The target is a GCN5-like N-acetyltransferase from Photobacterium sp.

Target sequence: MTQFTSERLLLERLVHSVSDASKAQLIAQIPSLLEADVVENLPPYFHAIDSEAKAVRWLDRMLSESELFLVRQKHGDDLMGFLFVSPDPAGEVHIGYLLGKAHWRKGYAFELLQRFISYAQTRDEWKVLIGGVEVSNTASSNLLTKLGFAPQQSSKGVVFYRYSLD

Starting nanobody, numbered sequentially along the chain: QVQLVESGGGLVQAGGSLRLSCAASGFLLDYPSTHWYRQAPGKEREWVAAIYILTGTTHYADSVKGRFTISRDNAKNTVYLQMNSLKPEDTAVYYCNVRDKPDIGLVTDYWGQGTQVTVSA

This is the structural model for those sequences.
Amino acid sequence: MTQFTSERLLLERLVHSVSDASKAQLIAQIPSLLEADVVENLPPYFHAIDSEAKAVRWLDRMLSESELFLVRQKHGDDLMGFLFVSPDPAGEVHIGYLLGKAHWRKGYAFELLQRFISYAQTRDEWKVLIGGVEVSNTASSNLLTKLGFAPQQSSKGVVFYRYSLD
Amino acid sequence: QVQLVESGGGLVQAGGSLRLSCAASGFLLDYPSTHWYRQAPGKEREWVAAIYILTGTTHYADSVKGRFTISRDNAKNTVYLQMNSLKPEDTAVYYCNVRDKPDIGLVTDYWGQGTQVTVSA
Repeated sequence: MTQFTSERLLLERLVHSVSDASKAQLIAQIPSLLEADVVENLPPYFHAIDSEAKAVRWLDRMLSESELFLVRQKHGDDLMGFLFVSPDPAGEVHIGYLLGKAHWRKGYAFELLQRFISYAQTRDEWKVLIGGVEVSNTASSNLLTKLGFAPQQSSKGVVFYRYSLD
Repeated sequence: QVQLVESGGGLVQAGGSLRLSCAASGFLLDYPSTHWYRQAPGKEREWVAAIYILTGTTHYADSVKGRFTISRDNAKNTVYLQMNSLKPEDTAVYYCNVRDKPDIGLVTDYWGQGTQVTVSA
């Protein structure tokens, strides 16, 4: 089981074979986490996840389209958010995250990504981390720059930032 | 919706060359990359090569490095796999895979139907 911690956070990779009880507990928390403000600028399939049935379908999609990490309080059961990780055979690893609104502006995004970068450096097959940021999202671009990412290319209003591993 | 058409497969003698094509339609991709995979009978599918469309960066599996070249014709929205110095072990169905990676770290995969490459001794 892939699991690691930071000062305040626990990151845990969710696998498709996770127990039914654990999955049910997670599903119950998803609708309140994915409230409108949190998902406003995310793709449409993140919107209106306001029932457990919709949360099941959403979670199944996230598991199929990424290596999904849960972000939890280190000393508790509270789900704080998700980290989405999409490595490919060439060693490019695309990442994204979301945090529930209650956890914004508390330094959690920086802590989360900094700890993930350390984990990523232990993965020999991973060569570069890539994150996309909408050109209008100054907070995220500043965050990635502070973490050592550099802007490389843009497409359709998104700037892609790169962090070389090694 | 992205639609992919592979072509260029066939029968060739060892030491010969073939050029595979993957023509894509149904645009509006954010961070596209094109990958070639191959699958020999009774074996698992194997990654072969990739090209990242926005940067032009290319990558190859060790088994084909120096023999295969992946490239793109931007005007035709077509990716090519030039296969030189072919060996019988290169015999497989070759699949084109287009991957799009939006800004949230997810991936959407599109697959072609495959094209047969047979390399005779």

All structures and binding effects described here are computed predictions, not experimental findings.

The first mutant combines Y31E, Y52S and L106Y, and the predicted change is a large decrease in binding. In the starting binder, Tyr31 lies against target His94, Ile130 and Phe160, Tyr52 hydrogen-bonds to target Asp88, and Leu106 sits among target Tyr45, Phe46, Met62, Glu65 and Phe84. The mutant cannot be placed reliably, so no one edit can be blamed.

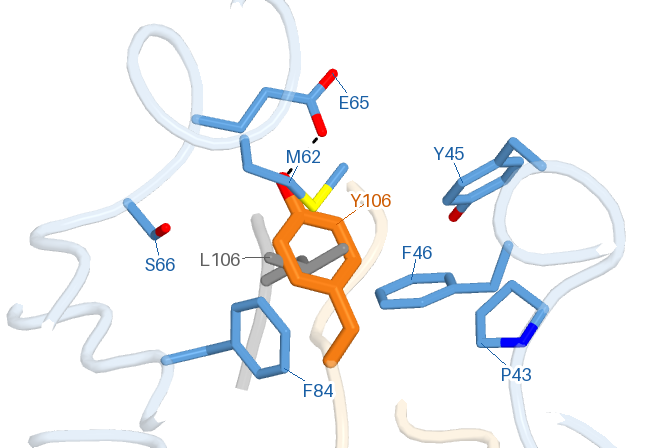
L106Y near target Tyr45, Phe46, Met62 and Phe84, with the old side chain gray, the new one orange and target residues blue. Dashes in these pictures mark polar contacts in a single prediction; the text follows the consensus of the predictions, so the two can differ.

When H59F is introduced into the starting design, predicted binding declines sharply. Binder His59, in CDR2, rests on target Ala90, and the mutant has no dependable pose to compare. The imidazole's polarity may matter, but that small contact does not explain the loss.

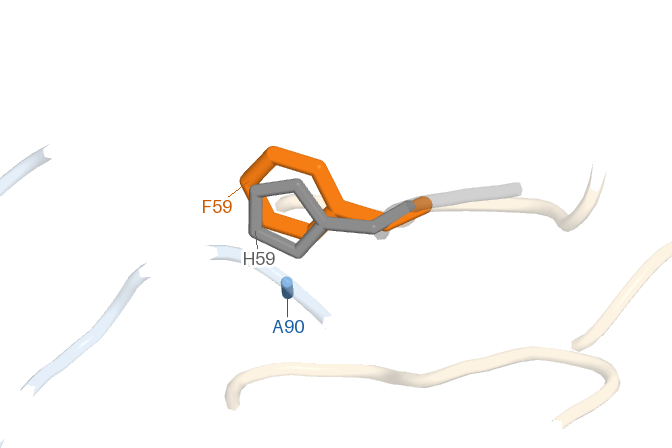
H59F beside target Ala90.

After L28G, L29F and Y31W in CDR1, the binder is expected to hold the target more loosely. The backbone hydrogen bonds from binder residues 28 to 30 to target Ser155 and Lys156 disappear, and Trp31 keeps neither the tyrosine's packing nor its hydrogen bond to target Arg162. Together the edits seem to unseat the loop.

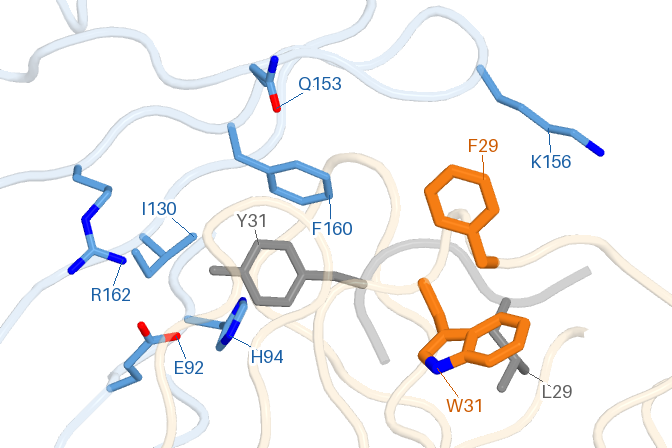
Y31W and L29F with target His94, Lys156, Phe160 and Arg162.

Next is K101Q in CDR3, which gives a tighter predicted binder and becomes the running best. Binder Lys101 forms a salt bridge with target Asp88 and a hydrogen bond to the Ser86 backbone. Gln101 instead hydrogen-bonds to target His94 and the backbones of Ile95 and Gly132. The pose shifts and CDR1 loses backbone bonds, but an amide that both donates and accepts may suit these strands well enough to compensate.

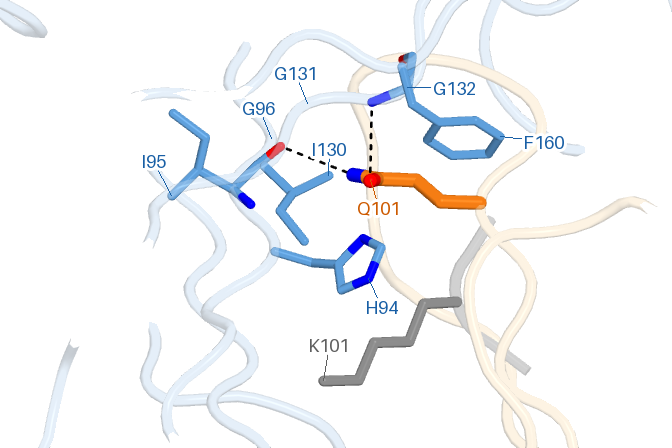
K101Q among target His94, Ile95 and Gly132.

Adding P32Y, Q101T and D103P makes the modelled binding far worse. In the running best, Pro32 touches target His94 and Phe160, Gln101 bonds to the target's strands, and Asp103 hydrogen-bonds to target Glu134 and Asn137. No trustworthy pose emerges; removing one proline and adding another could reshape both CDR1 and CDR3.

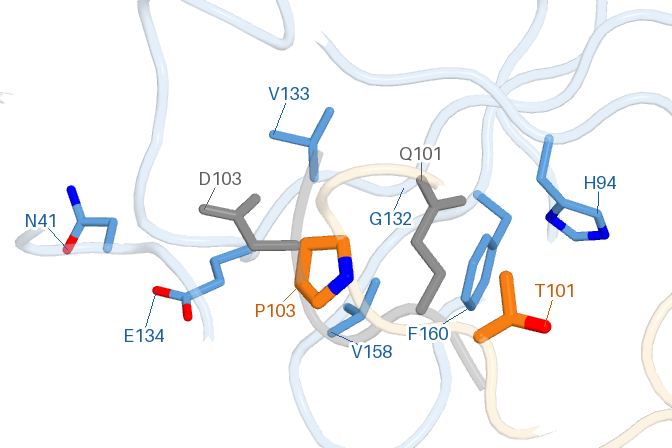
D103P and Q101T near target Asn41, His94, Gly132 and Glu134.

By the model's reckoning, the mutant with L29V, Q101Y and D103G is a stronger binder, and all three edits carry forward. Binder Tyr101 lies against target His94 without the glutamine's hydrogen bonds, while Val29 and Gly103 make no lasting contact. In the shifted pose, binder Ile104 gains target Leu42 and Phe46. Removing Asp103 from beside target Glu134 plausibly relieves charge repulsion, though no edit is tested alone here.

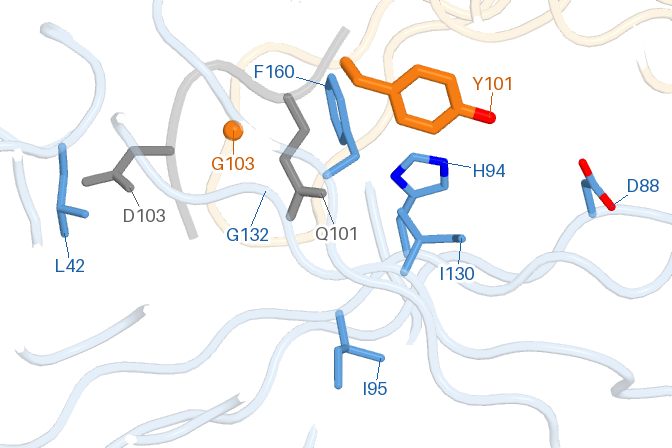
Q101Y and D103G with target Leu42, His94 and Gly132.

For T55I, R99F and V107A, the prediction is a large drop in binding. In the running best, Thr55 has no stable partner, Arg99 pairs with target Asp88 and bonds to the Pro87 backbone, and Val107 contacts target Glu65 and Ser86. The mutant's pose is uncertain. Phenylalanine cannot replace the arginine's polar bonds, making it a plausible but unproven cause.

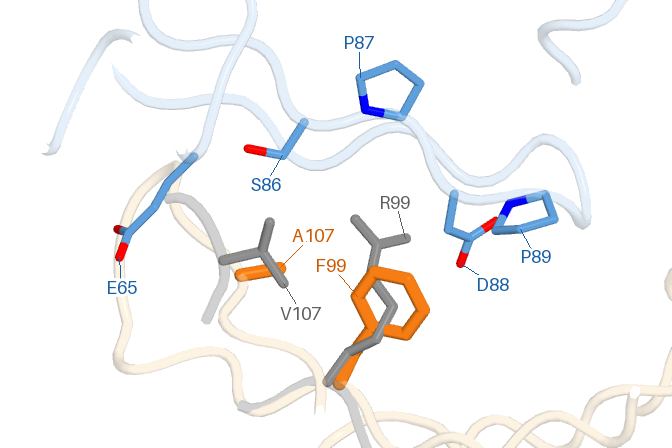
R99F and V107A near target Glu65, Ser86, Pro87 and Asp88.

When Y101H and G105T enter the running best, computed binding falls steeply. Binder His101 still touches target His94. Gly105 offers a backbone hydrogen bond to target Ser86, whereas Thr105 presses against target Ser66 and Phe84, and binder Arg99 loses its bond to target Pro87. A branched side chain at 105 may displace CDR3, although the histidine could also contribute.

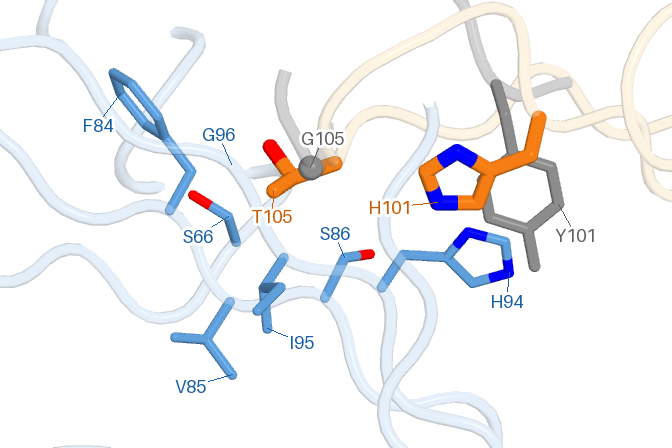
G105T and Y101H with target Ser66, Phe84, Ser86 and His94.

After H35Y, Y52G and P102H, the predicted grip is looser than that of the running best. Binder Tyr35 adds a hydrogen bond to target Asp88 and packing against Pro89. However, Gly52 gives up the tyrosine's contacts with target Asp88, Ala90 and Glu92, and His102 only grazes target Tyr45, where the proline packs. The losses apparently outweigh the gain.

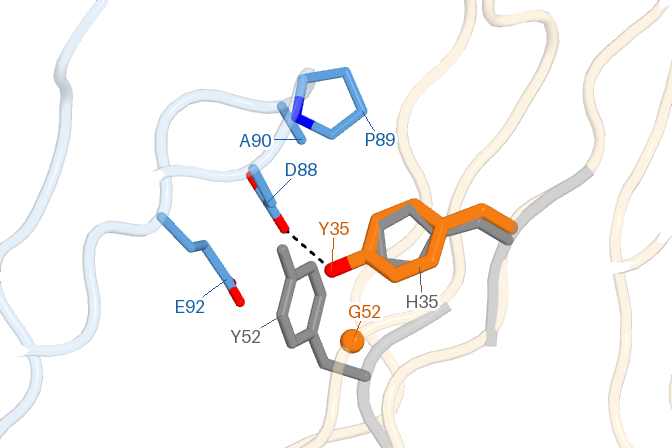
H35Y and Y52G beside target Asp88, Pro89, Ala90 and Glu92.

The next mutant carries P32S, R99Y and G105E, and is modelled as a far looser binder. Binder Pro32 has no regular contact to lose, but Arg99 engages target Pro87 and Asp88, and Gly105 bonds to target Ser86. With no reliable pose, one can only infer a cost from losing the arginine or pushing a carboxylate toward a largely nonpolar surface.

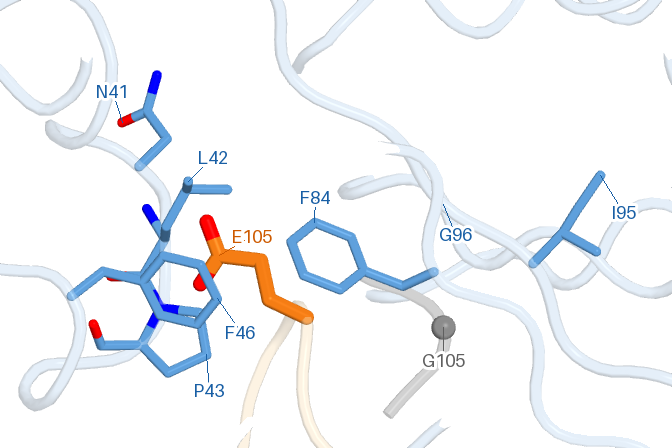
G105E laid onto the earlier design's pose, near target Leu42, Phe46 and Phe84.

G105H alone makes the predicted binding far worse. In place of the glycine's bond to target Ser86, His105 lodges against target Leu42, Phe46 and Phe84. Binder Ile104 loses target Tyr97 and Leu98, and binder Leu106 loses target Phe46. The ring appears to compete with its own neighbors for space, consistent with the threonine and glutamate mutants.

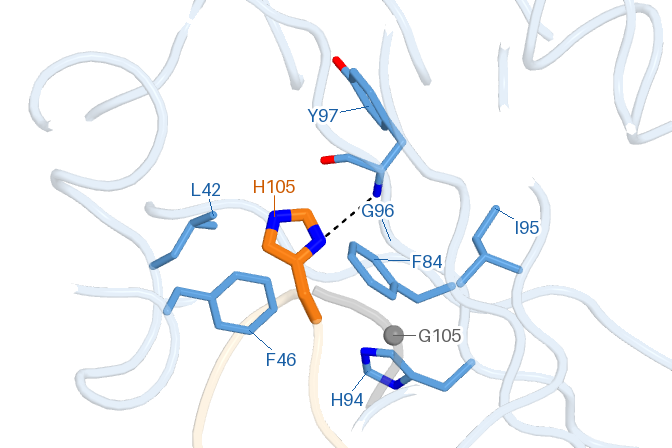
G105H among target Leu42, Phe46 and Phe84.

The model rates the mutant with L54D, T57S and I104F as weaker than the running best. Binder Asp54 trades packing against target Ser155 and Phe160 for a salt bridge with Arg162, and binder position 57 stays out of contact. Ile104 reaches target Leu42, Phe46, Phe84 and Gly96 through Leu98, but Phe104 keeps only Leu42. Binder Leu106 and Val107 also lose contacts, suggesting that the ring fits this pocket poorly.

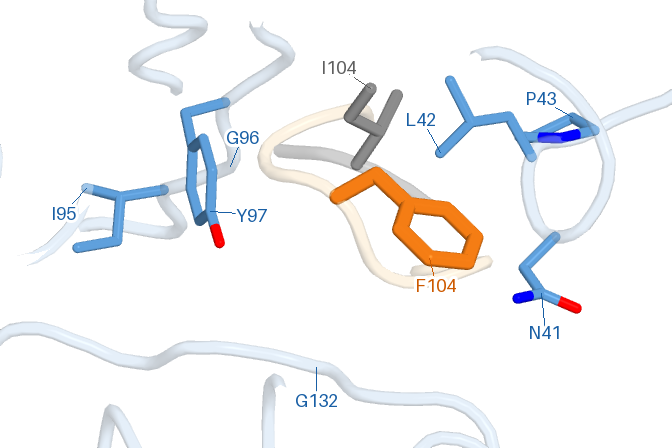
I104F with target Leu42, Pro43, Gly96 and Tyr97.

The computed effect of L54I with G103D is a large decrease in binding. Binder Ile54 keeps target Phe160 and exchanges Ser155 for Gln153. The restored Asp103 merely brushes target Asn41 and Pro43, while binder Ile104 loses target Phe46, Phe84 and Gly96. Glycine at 103 may help its neighbor settle into the pocket, though L54I cannot be excluded.

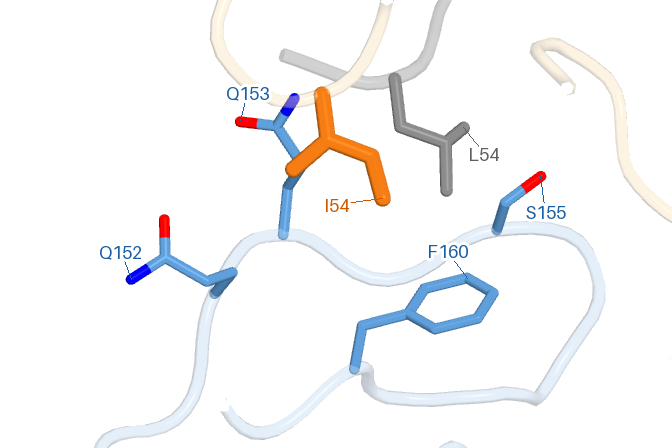
L54I near target Gln153, Ser155 and Phe160.

When V29F and Y52E are introduced, predicted binding improves, and this mutant becomes the running best. Binder Glu52 gives up the tyrosine's hydrogen bond to target Asp88 but forms a salt bridge with Arg162, despite the like charge of nearby target Glu92. Binder Phe29 and Asp30 gain backbone bonds to target Lys156 and Ser155, respectively. The charge pair, the reseated CDR1 or both may be responsible.

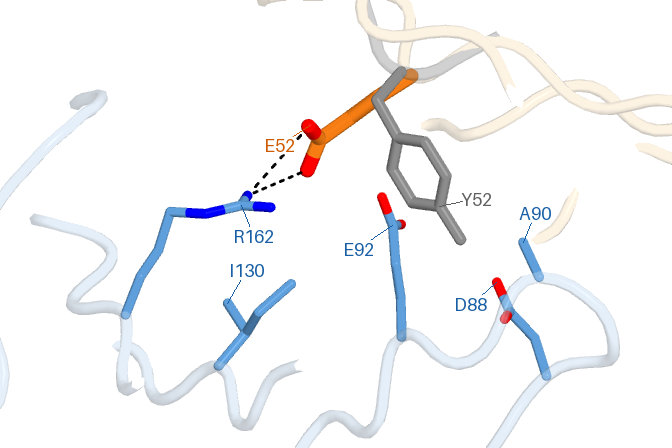
Y52E with target Asp88, Glu92 and Arg162.

After Y101M, the binder is predicted to hold on far more loosely. Met101 keeps the contact with target His94 and adds Phe160, but binder Tyr31 loses target His94, and the backbone bonds of binder Phe29 and Asp30 vanish. The flexible methionine may intrude on the surface that CDR1 uses.

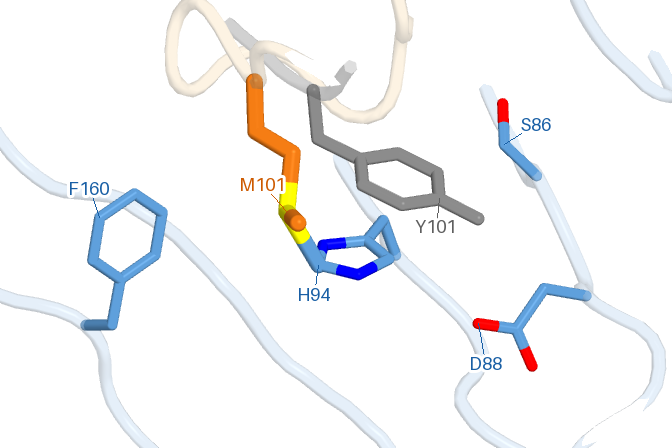
Y101M beside target His94 and Phe160.

With L106I under evaluation, modelled binding is about as tight as before, and the running best keeps its leucine. Ile106 retains target Tyr45, Met62, Glu65 and Phe84 but not Phe46, and binder Gly105 loses a backbone bond to target Ile95. This mostly hydrophobic site seems to accept either isomer.

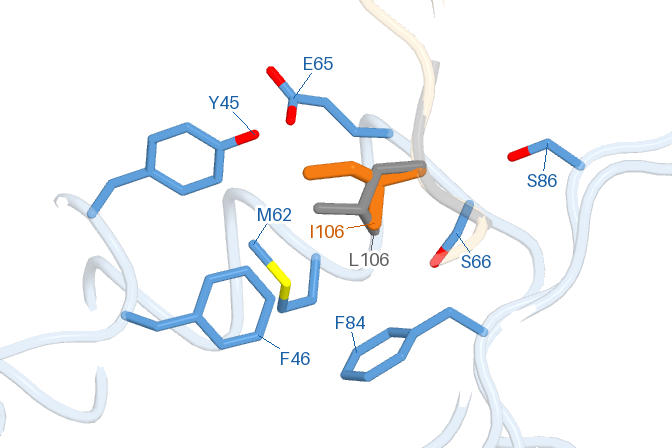
L106I among target Tyr45, Phe46, Met62 and Phe84.

D30E makes the binder's expected affinity far worse. Glu30 preserves the salt bridge with target Lys156 but lacks the aspartate's backbone bond to Ser155. Binder Phe29 loses its bond to target Lys156, and binder Tyr31 leaves target His94 and Gln153. The extra methylene probably lets the charges pair only with CDR1 out of position.

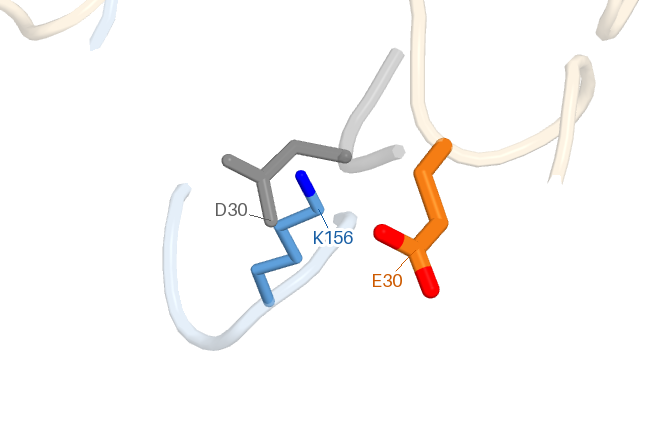
D30E beside target Lys156, with the old binder laid onto the new pose.

By the model's estimate, A50L gives a weaker binder than the running best. Binder Ala50 makes only glancing contact with target Ala90, and Leu50 does little more with target Asp88 and Ala90. These contacts do not explain the decline.

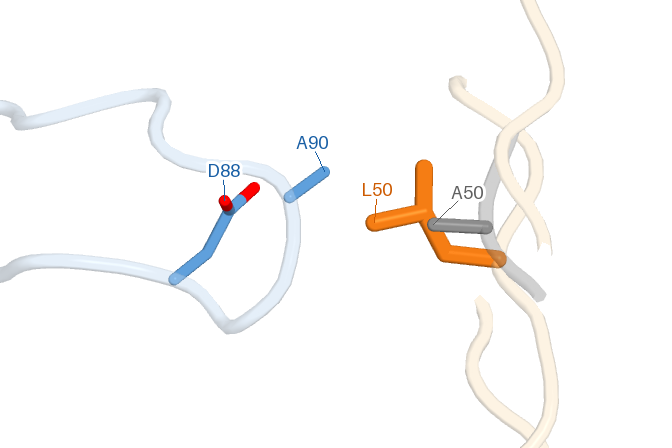
A50L near target Asp88 and Ala90.

The best design overall carries L29F, Y52E, K101Y and D103G relative to the start. It is predicted to bind far better than the starting nanobody, with a confidently modelled interface.

Final sequence: QVQLVESGGGLVQAGGSLRLSCAASGFLFDYPSTHWYRQAPGKEREWVAAIEILTGTTHYADSVKGRFTISRDNAKNTVYLQMNSLKPEDTAVYYCNVRDYPGIGLVTDYWGQGTQVTVSA

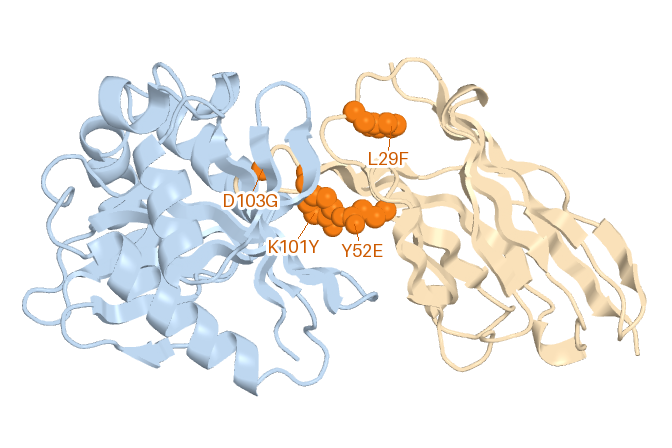
The whole final complex, with the target pale blue, the binder pale orange and side chains that differ from the start as orange spheres.

The predictions favor a CDR3 that sets aliphatic side chains between glycines and against the target's hydrophobic surface. Binder Ile104 fits against target Leu42, Pro43, Phe46 and Phe84, and leucine or isoleucine at 106 covers the patch around target Tyr45 and Met62. Binder Gly103, Ile104, Gly105 and Val107 add backbone bonds to target Gly132, Gly96, Ile95 and Glu65, respectively. Nearby, the favored binder residues are Tyr101 against target His94 and Arg99 beside target Pro87 and Asp88.

Outside CDR3, the predictions favor a CDR1 backbone bonded to target Ser155 and Lys156, with the short Asp30 and aromatic Tyr31 retained. In CDR2 they favor His59 and a small residue at 50, along with Glu52 facing target Arg162, although that glutamate is tested only together with Phe29.

The single edits to avoid are G105H, Y101M, D30E, H59F and, less severely, A50L. Combined mutants also argue, less directly, against other side chains at binder position 105, aspartate at 103, and aromatic rings at 99, 104 or 106. In these models, a new contact at the edited position often fails to pay for disturbing the CDR1 backbone or the seating of binder Ile104.